Q: How can an antibody grip a surface where exposed hydrophobic side chains sit among aspartates and glutamates? The target is a bacterial acyl carrier protein.

Target sequence: MDRSEILAKIKEVAADKLDADPSDVTEEASFVDDLGADSLDVVELIMGLEDEFGIEISDEEAEKIRTVGDAVTFIAAQK

Starting antibody Fv: VH: DVKLVESGGGLVKLGGSLKLSCAASGFTSRYSLISWVRQTPEKRLELVAVILELLNEIYYPDTVKGRFTISRDNAQNTLYLQMSSLKSEDTALYYCARLELTPDGYDDYWGQGTTLTVSS VL: DVVMTQTPLSLPVSLGDQASISCRSSQSVLRRNRIQELHWYLQKPGQSPKLLIYKVSNRASGVPDRFSGSGSGTDFTLKISRVEAEDLGVYFCSQQLGLSATFGGGTKLEIK

A model of the two together, with the target as the first chain:
């Protein structure tokens, strides 16, 4: 799965978990600072990513996922 | 089966201290808010402490901040509430509660509660 | 400090009636990302509270579709389309901002 496919799926998860407009979900976007997520939203997002991609994200890995690009990079490395 | 069991309540003097415990069993998800919620004699519900499990973030309302400390023992699957400088307004039934986030939505679990009475 | 005000405090109904419970917050619960962490709980007699509706309008697992939630900003409503005996108890609304949460004072649903 390439980065653009991963990004498209992340846009779906962000729309569902964060009510984020897909046009705002760029690789540079911060979940907290740019997409308006609070800590609970971040946890819902991490859970949504695990469910969407069929992966496991450790607590340490979750702490490193701060931007959409961080999520894309992490997911790409799992596949 | 999922279960939460609170313990440690009792009668304590003004200014005293007490530690509550909540034993959890049957939980497999780490996507949760784990909290202490108290119900006053007037039946009002008040959050007193919460941990967001995945990020290990903790919150206390101002009414208890600096007097109460929430903590966990993951190995024993137990939640604690250390209370100090107790006031009469702390008299309540203390619930351990868990809000689980799942792909299908939220599920919650509550214990039966343990009673704290603060006497003058 | 978000104050949640419920009305009425007591709601006597006949079985089969529609019931409507109001919850008003002292400030908007609508966040920048438009998520509203506005929840409803039911505490049946002698039991602990139990989540009924989360995020304004989503039913928790096992909650019948006769329960519905609506509203936005500061004004929220819980409706029960046909009250059954198992619905009796005290209903609490709550809001969450970050990890902070506050509860309304409760509405007792009882048979008249």
């Amino acid at each position: 799965m390439d980065r653009s496919e991963i990004l498209a799926k992340i846009k779906e998860v962000a729309a569902d978990k964060l009510d984020a407009d897909p046009s705002d979900v760029t690789e540079e976007a911060s979940f907290v600072d740019d997409l308006g997520a609070d800590s609970l939203d971040v946890v819902e997002l991490i859970m949504g990513l695990e469910d969407e991609f069929g992966i496991e994200i450790s607590d340490e890995e979750a702490e490193k996922i701060r931007t959409v690009g961080d999520a894309v990079t992490f997911i790409a490395a799992q596949k | 089966d999922v279960k939460l069991v609170e313990s440690g309540g009792g009668l304590v003097k003004l200014g005293g201290s007490l530690k509550l415990s909540c034993a959890a069993s049957g939980f497999t998800s780490r996507y949760s808010l784990i909290s202490w919620v108290r119900q006053t004699p007037e039946k009002r519900l008040e959050l007193v402490a919460v941990i967001l499990e995945l990020l290990n973030e903790i919150y206390y309302p101002d009414t208890v901040k600096g007097r109460f400390t929430i903590s966990r023992d993951n190995a024993q699957n137990t939640l604690y509430l250390q209370m100090s400088s107790l006031k009469s307004e702390d008299t309540a039934l203390y619930y351990c509660a868990r809000l689980e986030l799942t792909p299908d939505g939220y599920d919650d679990y509550w214990g039966q509660g343990t009673t704290l009475t603060v006497s003058s | 400090d978000v104050v949640m005000t419920q009305t009425p405090l007591s709601l006597p109904v006949s079985l089969g009636d529609q019931a409507s419970i109001s919850c008003r917050s002292s400030q908007s619960v609508l966040r920048r990302n438009r998520i509203q962490e506005l929840h409803w709980y039911l505490q049946k007699p002698g039991q602990s509270p139990k989540l009924l509706i989360y995020k304004v309008s989503n039913r928790a697992s096992g909650v019948p579709d006769r329960f519905s939630g609506s509203g936005s900003g500061t004004d929220f409503t819980l409706k029960i389309s046909r009250v059954e005996a198992e619905d009796l108890g005290v209903y609490f609304c709550s809001q969450q901002l970050g990890l902070s949460a506050t509860f309304g004072g409760g509405t007792k649903l009882e048979i008249k």

A: It has to cover the greasy patch without stranding the charges around it. All structures and binding effects here are computed, not measured. H: and L: mark the antibody's heavy and light chains, each numbered sequentially, and target residues have no prefix.

Q: What does the candidate H:L52→H + H:Y106→K + L:E37→I do?

A: Predicted affinity decreases sharply. H:L52 in CDR-H2 lies against S39, L40 and V43, H:Y106 in CDR-H3 hydrogen-bonds to E44, and L:E37 in CDR-L1 sits near the like charges of D41 and E44. The candidate has no reliable pose, so its contacts cannot explain the loss.

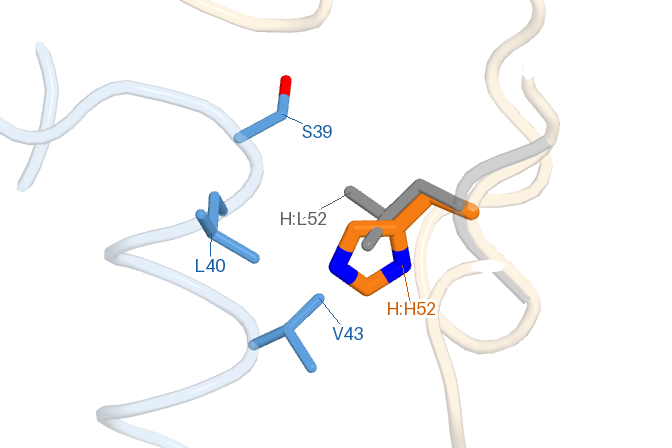
H:L52→H is overlaid on the earlier pose, with the old side chain gray, the new one orange, and target S39, L40 and V43 blue. These views use one predicted model apiece and draw its polar contacts as dashes; the discussion ignores those that don't recur across predictions.

Q: And H:L101→F + H:Y106→F + L:N33→A?

A: Predicted affinity holds about level. In CDR-H3, H:F101 keeps leucine's contacts with L40, E44 and M47 and adds V43. H:F106 loses the hydrogen bond to E44, while L:A33 trades bonds to G36 and D41 for a backbone bond to D19. Gains and losses may cancel.

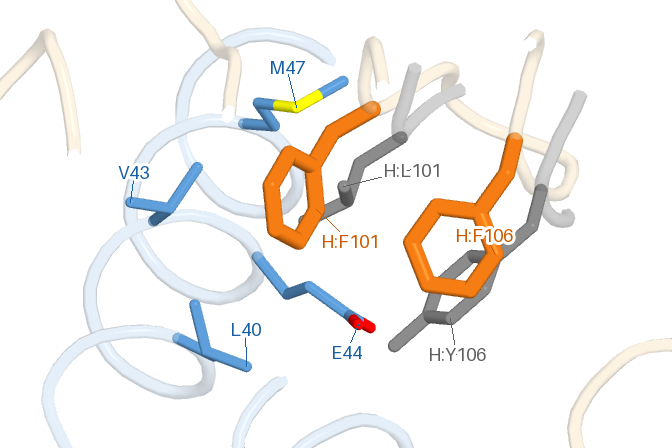
H:L101→F + H:Y106→F is shown with L40, V43, E44 and M47.

Q: What about H:L54→A + H:L101→N + H:Y106→R?

A: Predicted affinity decreases. H:L54 in CDR-H2 spans V43, I46 and D59, whereas alanine reaches only V43. H:N101 just grazes L40, H:R106 finds no lasting partner, and the pose moves. Reduced hydrophobic cover is a plausible cause.

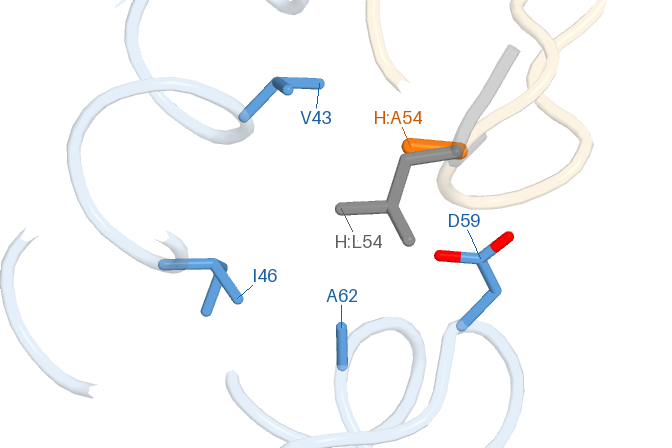
H:L54→A appears beside V43, I46, D59 and A62.

Q: How does H:L101→W + H:T102→K + L:K55→N fare?

A: It decreases predicted affinity. Tryptophan retains L40 and M47 but loses E44, and H:K102, like threonine, only brushes M47. In CDR-L2, L:N55 gives up the salt bridge to E44. Leaving that acid less well partnered may contribute.

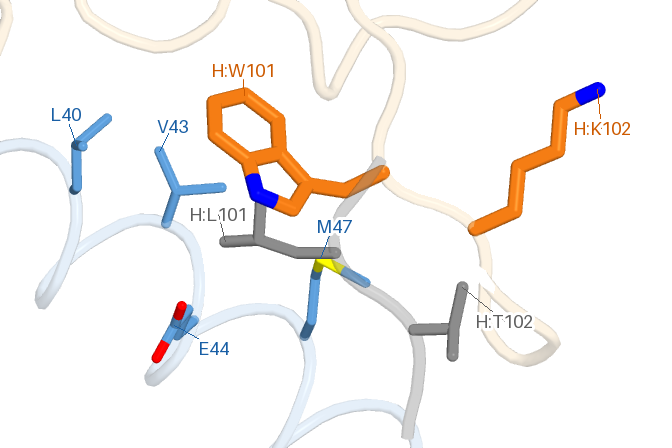
H:L101→W + H:T102→K is drawn with L40, V43, E44 and M47.

Q: Next is H:L33→I + H:L52→E + H:L101→D.

A: Predicted affinity decreases steeply, and no dependable pose emerges. All three leucines touch L40 in the running best. Placing carboxylates against a greasy patch on an acidic protein probably costs both desolvation and repulsion, though the substitutions are not separated.

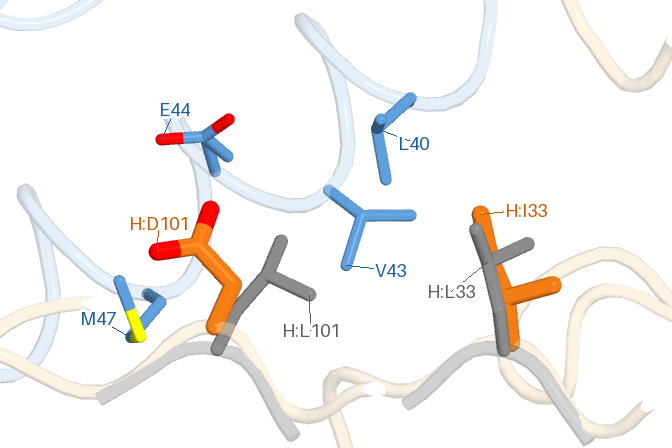
H:L101→D + H:L33→I is overlaid on the earlier pose near L40, V43, E44 and M47.

Q: What does H:L52→I do alone?

A: Predicted affinity decreases. Isoleucine keeps S39 and V43 but loses L40. The two side chains are isomers, so the position of the branch seems to matter.

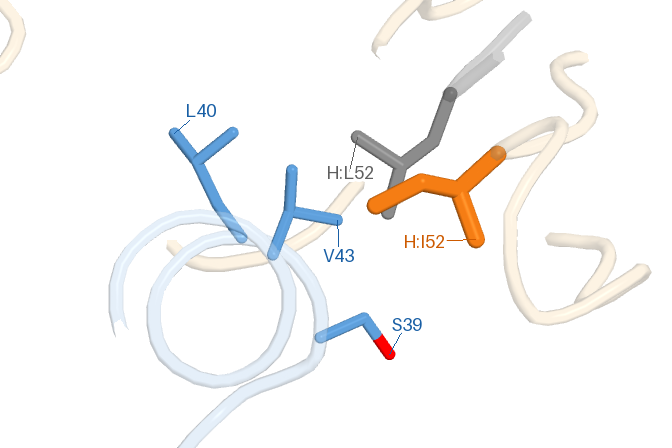
H:L52→I is shown against S39, L40 and V43.

Q: And H:R30→K?

A: Predicted affinity is essentially unchanged. In CDR-H1, lysine keeps arginine's salt bridge to E50 and hydrogen bond to the I57 backbone, but not its bridge to D59. Elsewhere L:R34 pairs with D19. Either cation appears adequate, and the starting design remains the running best.

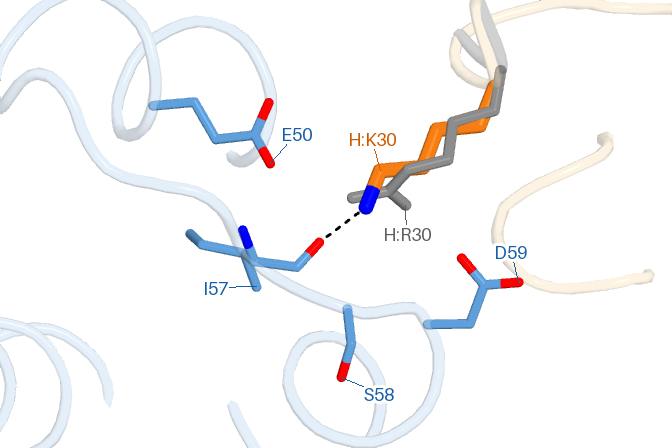
H:R30→K appears with E50, I57, S58 and D59.

Q: What happens with H:R30→K + H:Y31→F + H:L101→F?

A: Predicted affinity increases, and all three substitutions enter the running best. H:F31 in CDR-H1 gives up tyrosine's hydrogen bond to E50 but adds I46 to its packing against V43, M47 and E50. H:F101 adds V43, and H:K30 still pairs with E50. Since lysine alone is neutral, fuller hydrophobic cover by the rings is the likely explanation, but neither ring is tested alone.

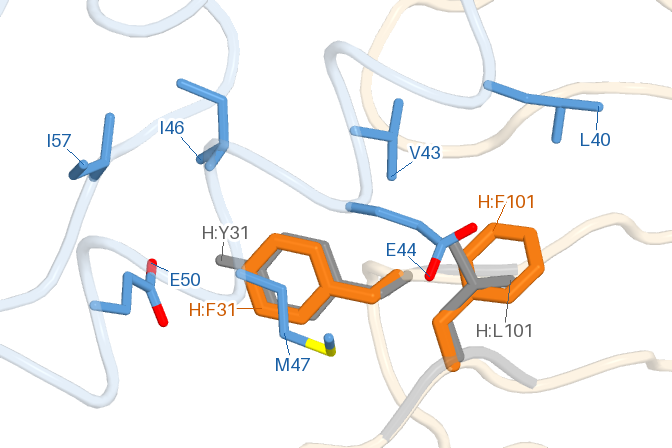
H:Y31→F + H:L101→F is drawn with L40, V43, E44, I46, M47, E50 and I57.

Q: On that background, what about L:L97→S?

A: There is no appreciable change in predicted affinity. Neither side chain at this CDR-L3 position makes lasting contact with the target, and the substitution is not kept.

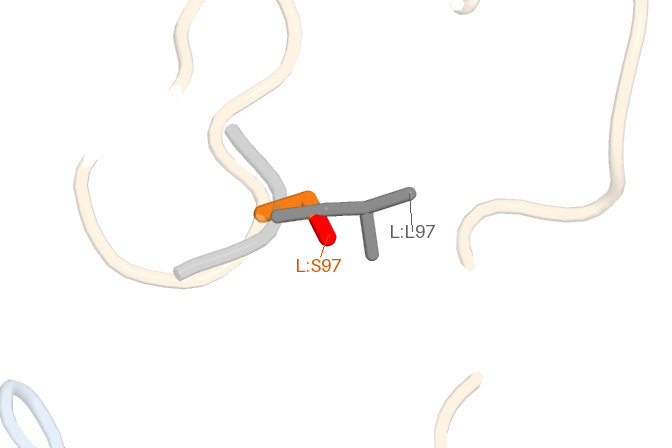
L:L97→S is shown with no target residue near enough to draw.

Q: And H:L54→V?

A: A large decrease in predicted affinity follows. The shorter valine keeps V43 but loses I46 and D59. H:F101 also slips from V43 and E44, and H:Y106 stops packing against E44, suggesting that leucine here helps seat CDR-H3 too.

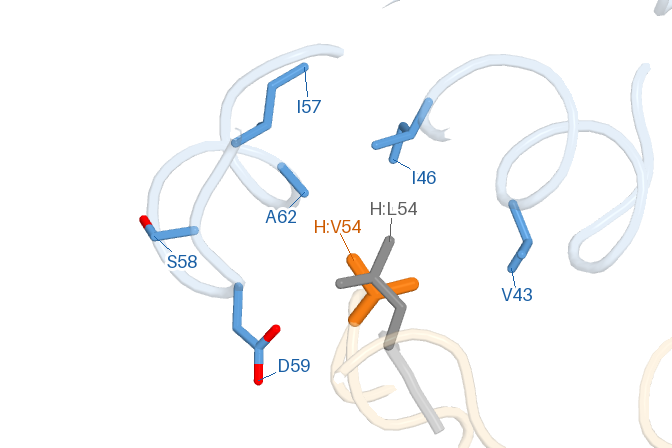
H:L54→V appears among V43, I46, I57, S58, D59 and A62.

Q: How about H:K30→G + H:L54→I + H:L55→R?

A: Predicted affinity decreases greatly. Glycine forfeits the bonds to E50 and I57, and H:I54 exchanges D59 for A62. H:R55 leaves leucine's place against S39 and V43 for V42, close to the target's positive R66. The pose moves as well, so the cause is hard to assign, but even an acidic target can apparently repel a cation locally.

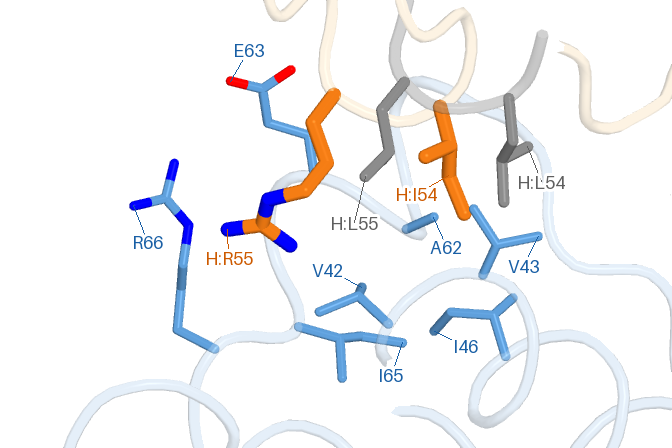
H:L54→I + H:L55→R is shown with V42, V43, I46, A62, E63, I65 and R66.

Q: What does H:L33→F give?

A: Predicted affinity decreases. This CDR-H1 residue still touches L40, but H:L52 loses L40, and H:F101 loses V43 and E44. The bulkier ring may crowd its neighbors off the target.

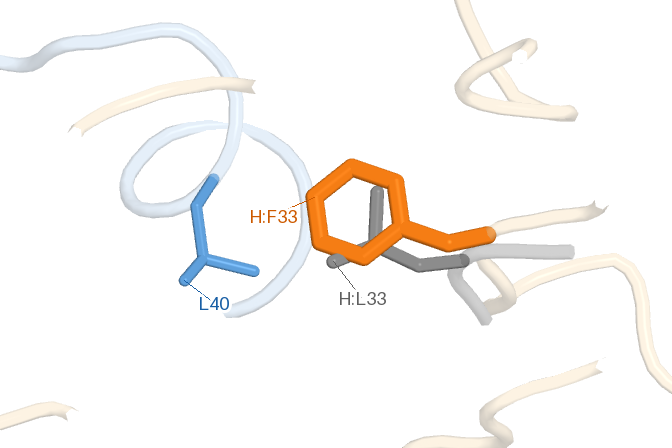
H:L33→F is drawn next to L40.

Q: And H:L54→T + H:L55→S + L:R31→N?

A: This candidate decreases predicted affinity by a wide margin. H:T54 only skims the surface, H:S55 loses S39 and V43, and L:N31 in CDR-L1 lacks arginine's salt bridges to D38 and D41. Packing and charge pairing go together, so their shares are unknown.

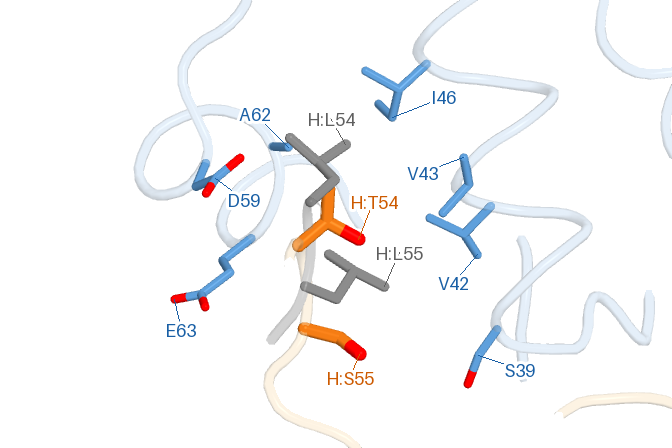
H:L54→T + H:L55→S appears with S39, V42, V43, I46, D59, A62 and E63.

Q: What about L:E37→R?

A: Predicted affinity increases, making this the running best. Where glutamate faces the like charges of D41 and E44, arginine forms salt bridges to both and lies against L40. L:L99 also gains L40, while H:F101 loses it. Turning repulsion into attraction probably drives the gain.

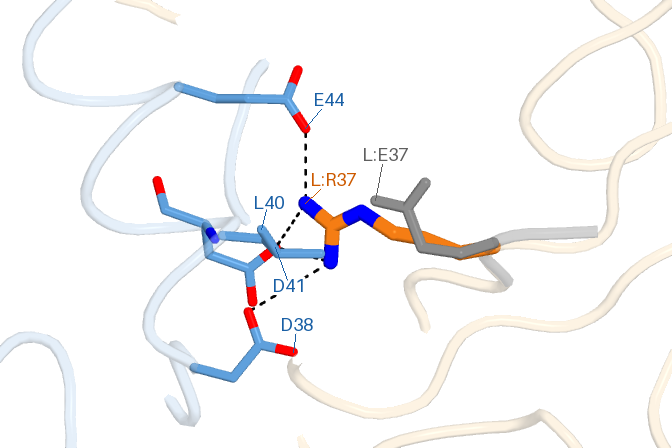
L:E37→R is shown with D38, L40, D41 and E44.

Q: From there, what does L:R32→Q do?

A: Predicted affinity stays about the same. Glutamine still rests on G36 but drops the hydrogen bond to the D33 backbone, so this CDR-L1 bond seems dispensable. The running best keeps arginine.

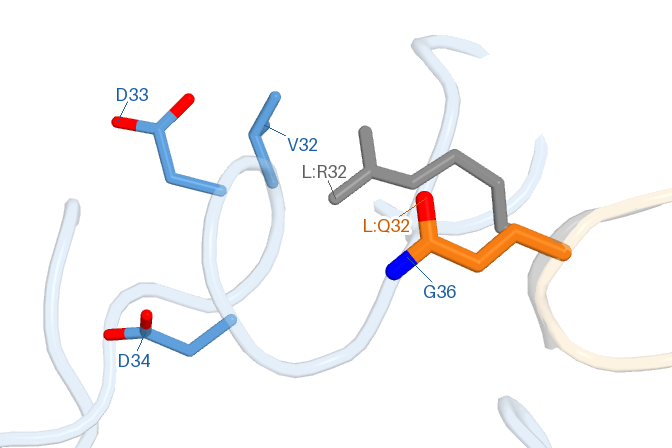
L:R32→Q is drawn beside V32, D33, D34 and G36.

Q: And H:F31→L?

A: Predicted affinity decreases. Leucine holds V43 and M47 but not I46 or E50, and neighboring H:K30 loses its bonds to E50 and I57. The ring seems both to cover the patch and to help position the lysine.

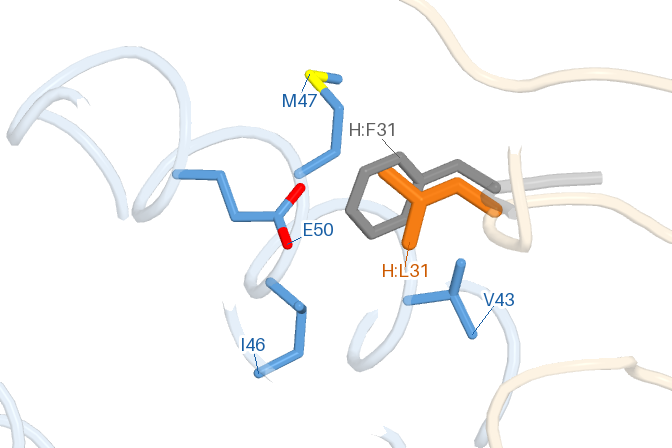
H:F31→L appears against V43, I46, M47 and E50.

Q: How does H:L54→W compare?

A: It decreases predicted affinity. Leucine now touches V43, I46, D59 and A62, and tryptophan swaps V43 for S58. Since valine also does worse, the site appears to select for leucine's shape rather than for bulk.

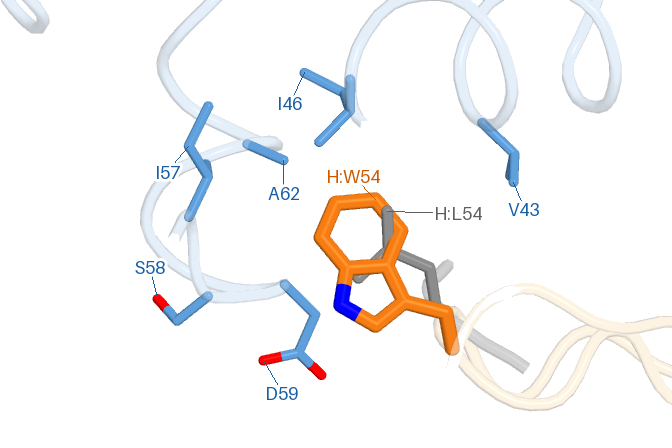
H:L54→W is shown among V43, I46, I57, S58, D59 and A62.

Q: And L:R37→F?

A: Predicted affinity decreases. Phenylalanine keeps the contact with L40 but cannot form salt bridges to D41 and E44, which suggests that positive charge matters here beyond packing or merely removing the original acid.

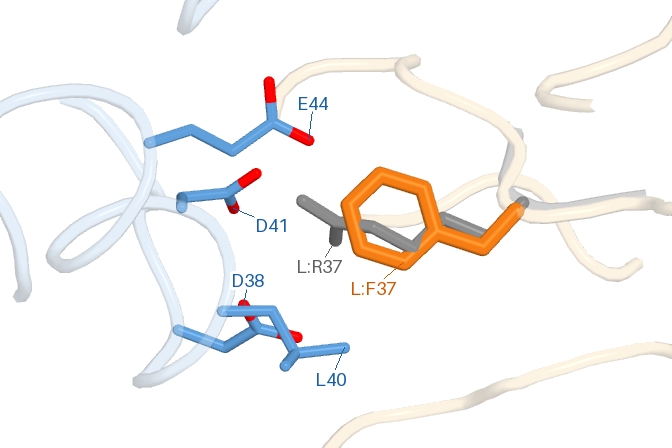
L:R37→F is drawn with D38, L40, D41 and E44.

Q: Which design is best overall?

A: The one carrying H:R30→K + H:Y31→F + H:L101→F + L:E37→R. Its predicted affinity increases greatly over the start, and its interface is modelled with confidence.

Final sequence: VH: DVKLVESGGGLVKLGGSLKLSCAASGFTSKFSLISWVRQTPEKRLELVAVILELLNEIYYPDTVKGRFTISRDNAQNTLYLQMSSLKSEDTALYYCARLEFTPDGYDDYWGQGTTLTVSS VL: DVVMTQTPLSLPVSLGDQASISCRSSQSVLRRNRIQRLHWYLQKPGQSPKLLIYKVSNRASGVPDRFSGSGSGTDFTLKISRVEAEDLGVYFCSQQLGLSATFGGGTKLEIK

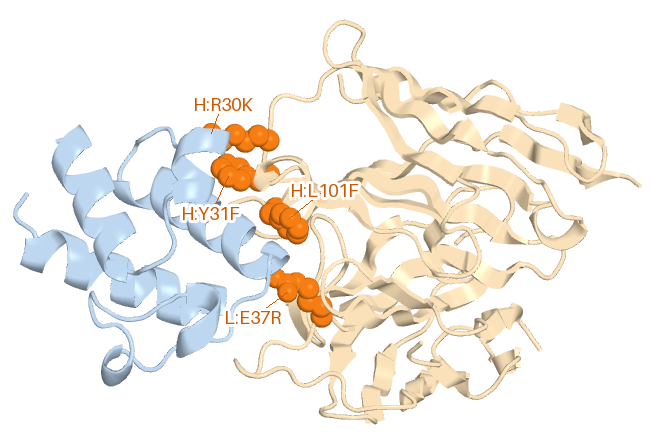
The whole final complex shows the target in pale blue and the binder in pale orange, with side chains that differ from the start as orange spheres.

Q: What does this target want from a binder?

A: The predictions favor a closely fitted hydrophobic center over L40, V43, I46 and M47. That means leucines at H:33, H:52 and H:54, and phenylalanine at H:31. H:L55 and H:F101 complete the cover, though their evidence comes only from combined substitutions.

Around that center, they favor cations placed beside particular acids: arginine at L:37 for D41 and E44, and lysine or arginine at H:30 for E50. The best design also retains L:R31 for D38 and D41, and L:K55 and H:Y106 for E44. L:32 and L:97 tolerate the polar replacements tried.

The predictions argue against reshaping the fitted leucines, even conservatively, and against an acid or a neutral ring at L:37. Less directly, they discourage polar or acidic side chains over the hydrophobic patch and a cation near the target's R66.